# Side-chain substitutions in a minibinder against acylphosphatase

The target was acylphosphatase from Trypanosomatidae.

Target sequence: MSVVSPENTTLKLRHIFVTGKVQGVFFRKYTQKTAREYGVTGWVRNTTDGRVEMVAEGTIEQIGFLERWCHSGSPRSSVTAVVADDIPQEEDRHVRRFTSFEIVS

Starting binder: DDDDDDGEPTEEDLEIFRERAAELHRALIREVREALRRGGLSPARRRSYERELAFYERQLARVEAEIAAARAQ

Every structure and binding outcome described here was computed rather than measured.

## The leading loop and first helix

The first candidate put isoleucine in place of both Glu8, a binder loop residue that formed a salt bridge with the target's Lys29, and Leu14, which lay in the first helix against the target's Tyr30. The change was predicted to hurt binding. Ile8 only grazed the target's Phe26, and Ile14 hardly reached Tyr30. Either the lost charge pair or the looser packing could have been responsible. The starting design remained the template, the best design so far and the basis for further substitutions.

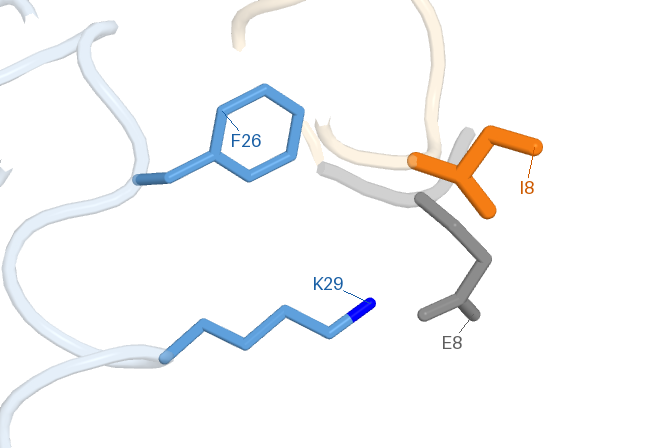
Isoleucine (orange) in place of Glu8 (gray), with the target's Phe26 and Lys29 (blue). Dashes in these pictures mark polar contacts in a single prediction; only those that persist from model to model count as bonds in the text.

Next came leucine in place of Asp4, which brushed the target's Arg28, and methionine in place of Leu24, which nestled against the target's Phe65, Arg68 and Trp69. Predicted affinity went down. Leu4 found no lasting partner and Met24 kept the same neighbours, so the contacts offered no clear explanation.

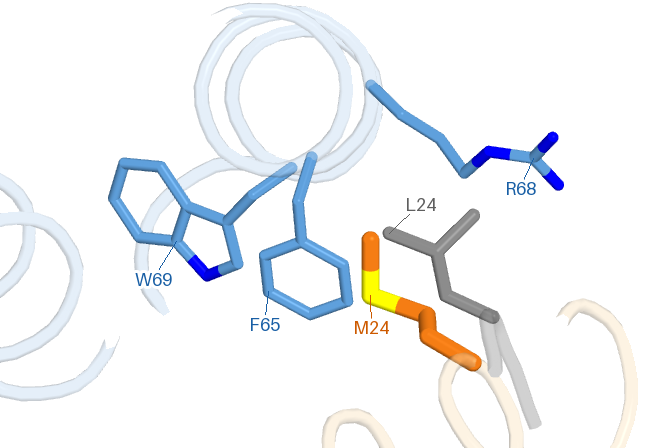
Methionine in place of Leu24, with the target's Phe65, Arg68 and Trp69.

Glutamine in place of Leu14, beside the target's Tyr30, was paired with leucine in place of Ala21, a first-helix residue without a steady contact. This was a predicted improvement and became the template. Gln14 still rested on Tyr30, while Leu21 reached the target's Phe65. The larger aliphatic side chain plausibly filled a hydrophobic gap, although neither substitution was tested alone.

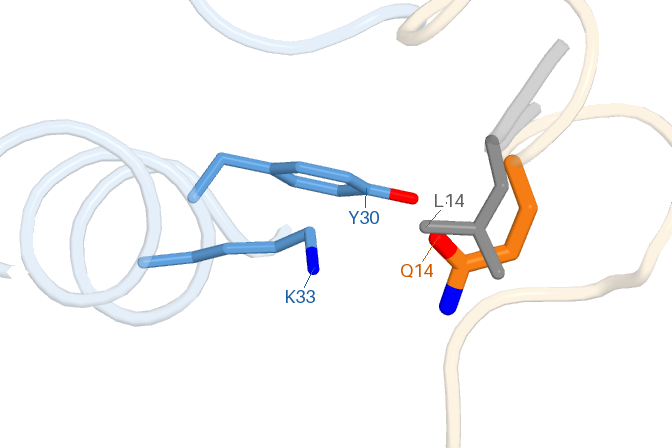
Glutamine in place of Leu14, with the target's Tyr30 and Lys33.

The binder's Phe17 sat among the target's Tyr30, Lys33, Trp69 and Pro75. When methionine was modelled in its place, the complex was greatly destabilized. Met17 kept most of those neighbours but exchanged Lys33 for the target's Ser74. A flexible thioether probably could not replace a broad, rigid ring in this aromatic pocket.

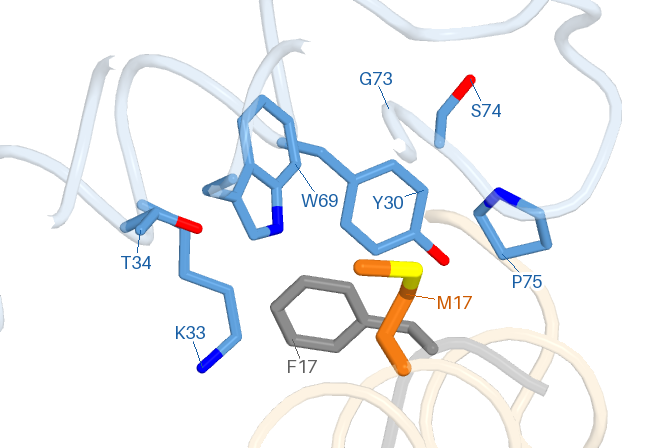
Methionine in place of Phe17, with the target's Tyr30, Lys33, Trp69, Ser74 and Pro75.

## The helices and the acidic N-terminus

Arginine went in place of Ala44, a second-helix residue that stood clear of the target. The change was neutral for predicted binding and was not kept. Arg44 found no partner either, as one would expect outside the interface.

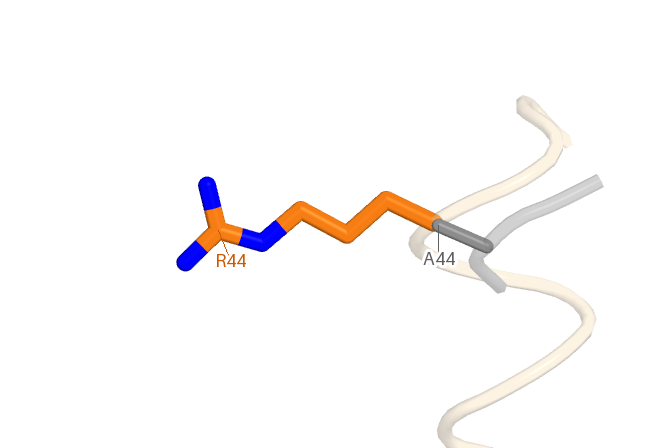
Arginine in place of Ala44, with no target residue near enough to draw.

In the first helix, phenylalanine replaced Arg20, which skimmed the target's loop from Ser72 to Pro75. Predicted affinity fell sharply. The binder could no longer be placed reliably on the target, leaving no trustworthy contacts to interpret. The position may need a flexible, polar side chain.

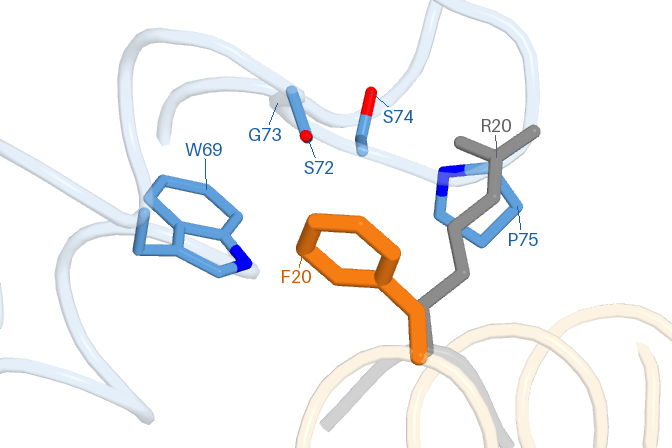
Phenylalanine in place of Arg20, with the target's Trp69 and Ser72 through Pro75.

Another candidate had isoleucine in place of that same Arg20 and leucine in place of Ile16, which leaned on the target's Pro75. It was a computed regression from the template. Leu16 still met Pro75, and Ile20 lightly touched the loop and the target's Trp69, but the binder's Leu24 came away from the target's Arg68. This again suggested that position 20 disfavored hydrophobic residues, though Leu16 may have contributed.

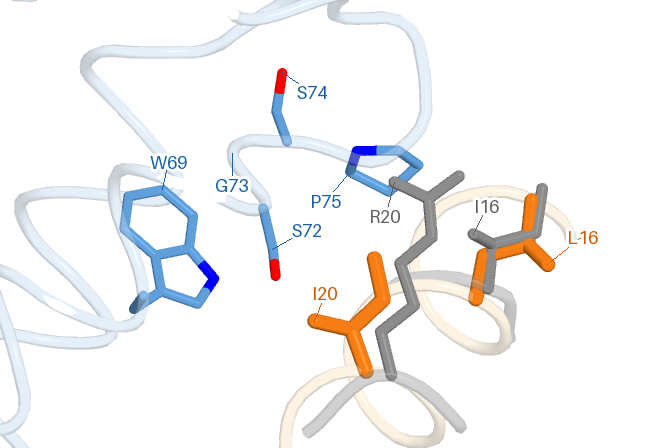
Isoleucine in place of Arg20 and leucine in place of Ile16, with the target's Trp69 and Ser72 through Pro75.

Phenylalanine was then put in place of Leu21, which rested on the target's Phe65. The modelled complex was strongly destabilized. The ring touched the target's Tyr38 and Trp69 as well as Phe65, while the binder's Asp3 lost its salt bridge to the target's Arg28. Wider contact need not mean a better fit, and the ring probably crowded a space suited to leucine.

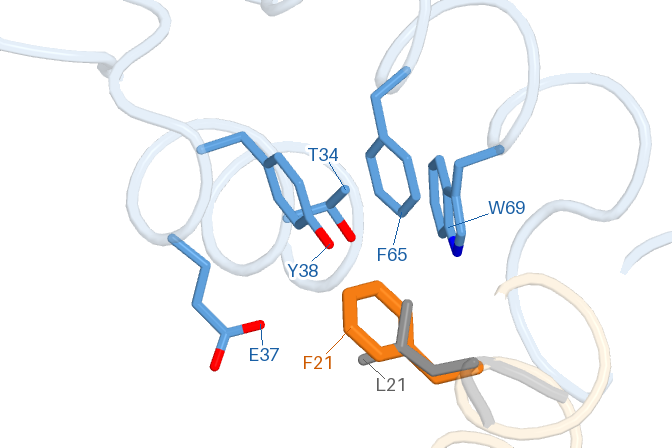
Phenylalanine in place of Leu21, with the target's Tyr38, Phe65 and Trp69.

Alanine in place of Asp4, which in this template formed a salt bridge with the target's Arg28, was combined with phenylalanine in place of Arg20, beside the target's Pro75 loop. The change badly hurt predicted binding. No dependable binding arrangement emerged. Since Phe20 had done the same alone, this said little about Ala4.

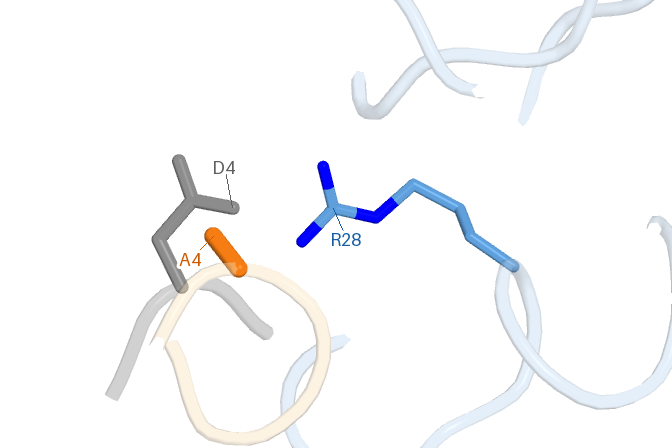
Alanine in place of Asp4, with the target's Arg28.

Tyrosine took the place of Glu31, the first helix's salt-bridge partner for the target's Arg68. Predicted affinity dropped. Tyr31 made no persistent contact, and although the binder's Tyr56 gained a hydrogen bond to Arg68, that apparently did not make up for the charge pair.

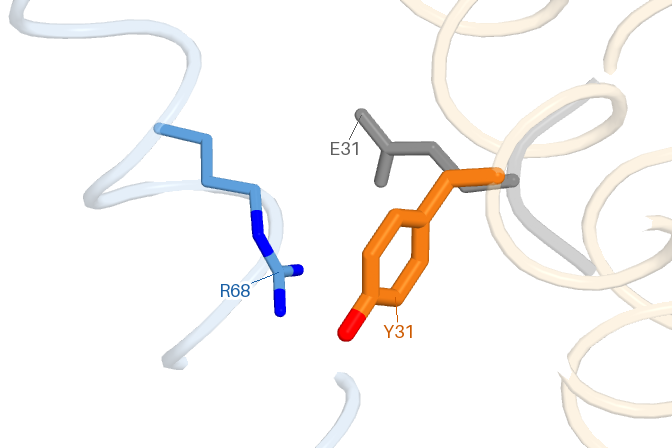
Tyrosine in place of Glu31, with the target's Arg68.

Glutamine replaced Asp2, which hovered near the target's Gln23, Arg28 and Asn46, and tyrosine replaced Leu28, which lay in the first helix against the target's Phe65 and Arg68. The prediction was a step back from the template. Gln2 only brushed Gln23, Tyr28 kept Arg68 but lost Phe65, and the binder's Glu31 lost its salt bridge. The bulky phenol may have disturbed the arrangement around Arg68.

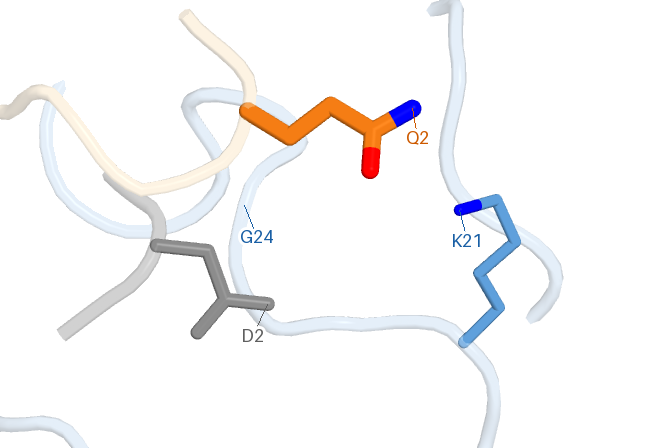
Glutamine in place of Asp2, with the target's Lys21 and Gly24 and the old binder laid onto the new pose.

Glutamate in place of the loosely engaged Asp2 came with methionine in place of Gln59, a second-helix residue just reaching the target's Tyr38. When these were modelled, the complex was destabilized. Glu2 made only glancing contacts and Met59 settled onto Tyr38, so the cause was not evident.

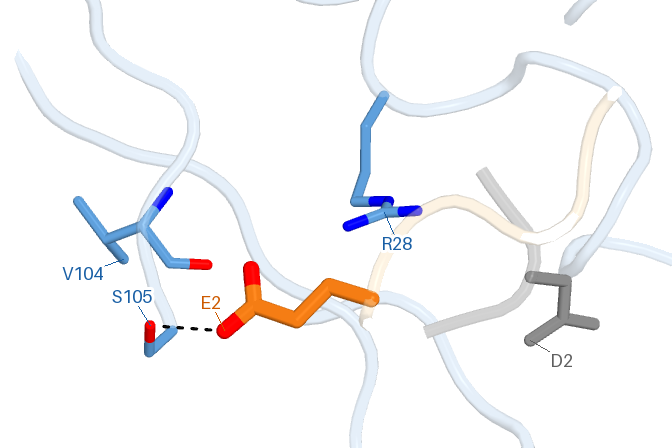
Glutamate in place of Asp2, with the target's Arg28, Val104 and Ser105 and the old binder laid onto the new pose.

## Around the target's Tyr38

Asparagine went in place of His25, a first-helix residue that hydrogen-bonded to the target's Tyr38 and lay against both that ring and the target's Phe65. The change helped predicted binding, and this candidate became the template. Asn25 preserved those interactions, while the binder's Leu21 gained contact with Tyr38 and its Tyr56 with Phe65. The smaller amide probably let its neighbours close in without sacrificing the hydrogen bond.

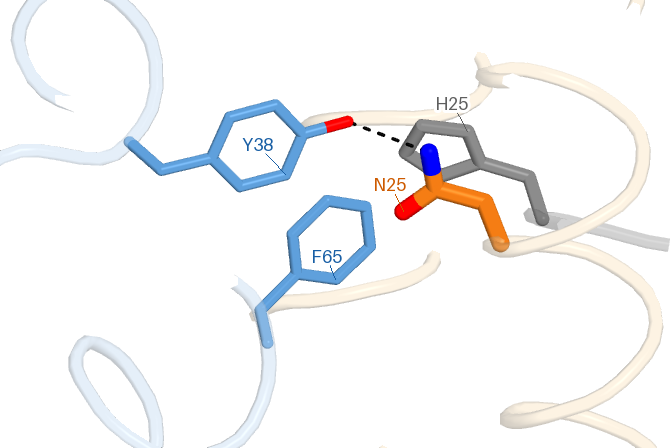
Asparagine in place of His25, with the target's Tyr38 and Phe65.

On the second helix, histidine replaced Phe55, which covered the target's Tyr38, Glu61 and Gln62, and phenylalanine replaced Arg62, which formed a salt bridge with the target's Glu37. Predicted affinity declined. His55 retained only Tyr38, and Phe62 had no stable partner. Reduced packing and the missing charge pair were both plausible causes.

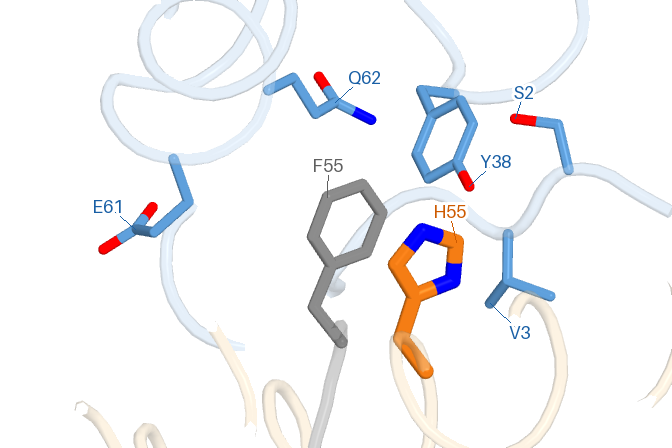
Histidine in place of Phe55, with the target's Tyr38, Glu61 and Gln62.

Threonine in place of Asp3, which grazed the target's Gly24, accompanied isoleucine in place of Gln59, by now seated on the target's Tyr38. This was a large predicted regression. Thr3 had no steady contact and Ile59 stayed on Tyr38, but the binder's Tyr56 left the target's Phe65. Isoleucine's branch near the backbone may have upset local packing, though the contacts hardly explained so large a loss.

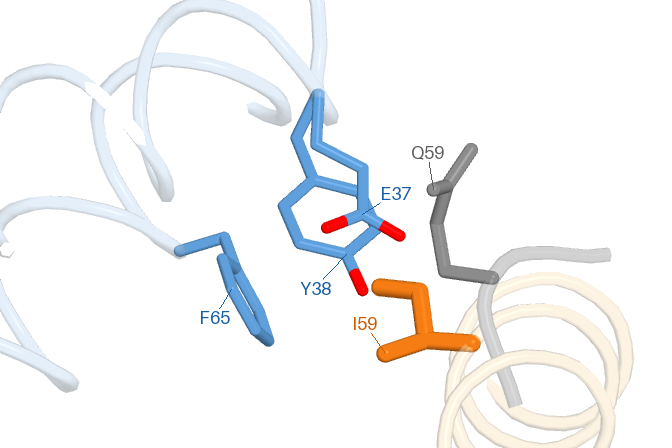
Isoleucine in place of Gln59, with the target's Glu37, Tyr38 and Phe65.

## The target's Tyr30 patch and the binder's second helix

Methionine in place of Phe17, then touching the target's Tyr30, Lys33 and Trp69, was combined with lysine in place of Glu52, which sat against the target's like-charged Glu61. The modelled complex was severely destabilized. Met17 again lost Lys33, and Lys52 touched Glu61 without forming a salt bridge. Given methionine's earlier effect alone, losing the ring probably outweighed any relief of repulsion.

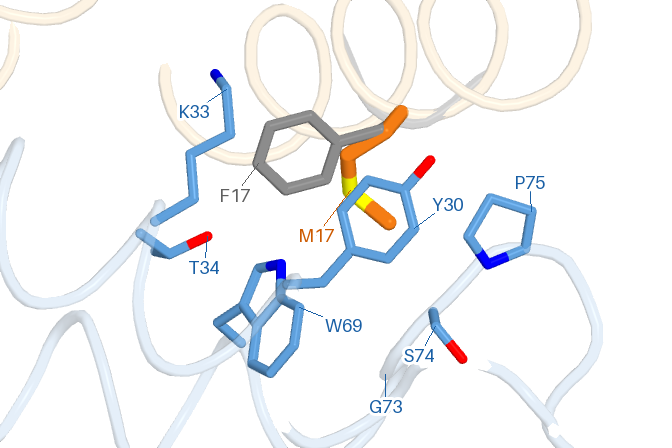
Methionine in place of Phe17, with the target's Tyr30, Lys33, Trp69, Ser74 and Pro75.

Tyrosine was tried in place of Phe17, in the same pocket. The change was about neutral for predicted binding, and the template kept phenylalanine. Tyr17 held the ring's contacts, reached the target's Pro75 and hydrogen-bonded to its Thr34 and Glu37. Those bonds may only have repaid the cost of stripping water from the hydroxyl.

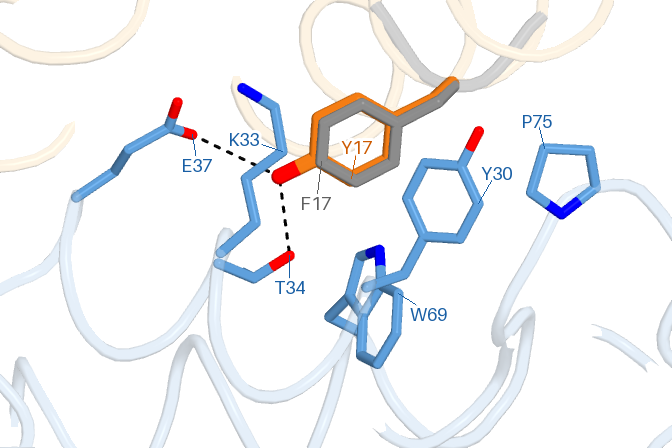
Tyrosine in place of Phe17, with the target's Tyr30, Lys33, Thr34, Glu37, Trp69 and Pro75.

Leucine replaced Pro9, a loop residue lying on the target's Phe26 and Tyr30, and histidine replaced Gln59, against the target's Tyr38. Predicted affinity went up, and both substitutions entered the template. Leu9 kept proline's partners and added the target's Lys29, while His59 remained on Tyr38. Leucine's longer reach or histidine's flat ring could have improved packing, but their contributions could not be separated.

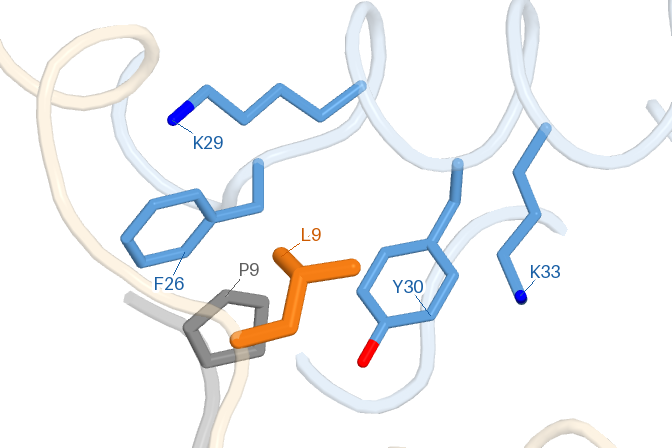
Leucine in place of Pro9, with the target's Phe26, Lys29, Tyr30 and Lys33.

Aspartate went in place of Glu52, now only brushing the target's Glu61, and tryptophan in place of Phe55, which spanned the target's Tyr38, Glu61 and Gln62. In the prediction, this candidate fell far behind the template. Asp52 brought its negative charge against Glu61, Trp55 traded Glu61 for the target's Phe65, and the binder's Arg51 lost a hydrogen bond to the target's Asn8. Repulsion and an oversized ring may both have mattered.

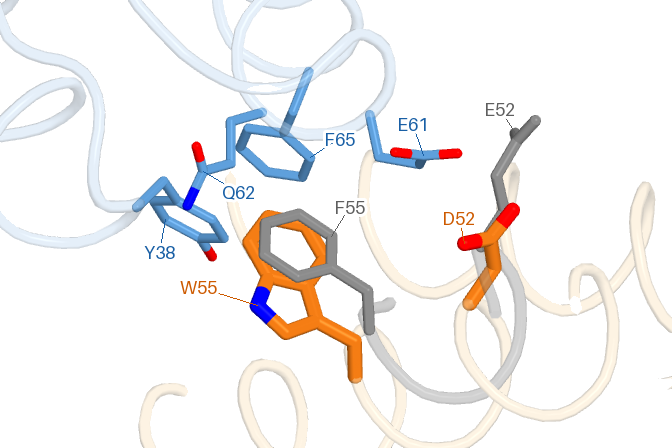
Tryptophan in place of Phe55 and aspartate in place of Glu52, with the target's Tyr38, Glu61, Gln62 and Phe65.

## The whole interface

The best design carried Leu9, Gln14, Leu21, Asn25 and His59. It was predicted to bind far better than the starting design, and its interface was modelled with confidence.

Best design: DDDDDDGELTEEDQEIFRERLAELNRALIREVREALRRGGLSPARRRSYERELAFYERHLARVEAEIAAARAQ

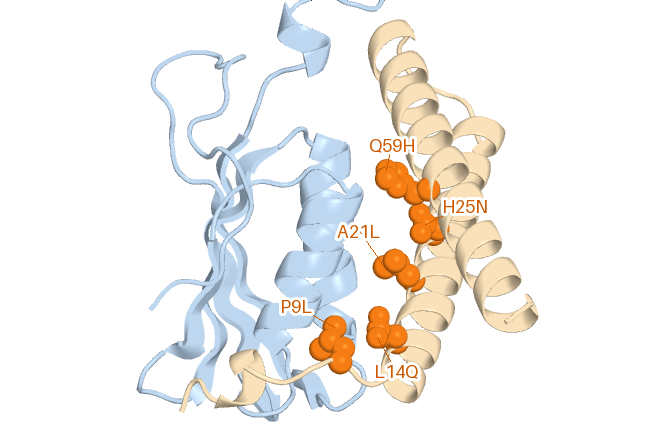
The whole final complex, with the target pale blue, the binder pale orange and the substituted side chains as orange spheres.

The predictions favored a closely fitted core over the target's Tyr30, Tyr38, Phe65 and Trp69. On the binder, that meant phenylalanine or tyrosine at 17, leucines at 21, 24 and 28, and a compact hydrogen-bonding asparagine at 25. Leu9, Phe55 and His59 extended the packing, although they, like Leu24 and Leu28, were judged only through paired substitutions.

Around that core, the favored design matched the target's charges. The binder's Asp4 and Asp5 paired with the target's Arg28, its Asp13 with the target's Arg76, its Glu31 with the target's Arg68, and its Arg62 with the target's Glu37. Of these, only the Glu31 pairing was tested in isolation.

The predictions argued against removing the ring at binder position 17, replacing Arg20 with a hydrophobic residue, or trading salt bridges for uncharged bulk. They also disfavored a bulky ring at 21 and, less certainly, larger side chains at 28 and 55.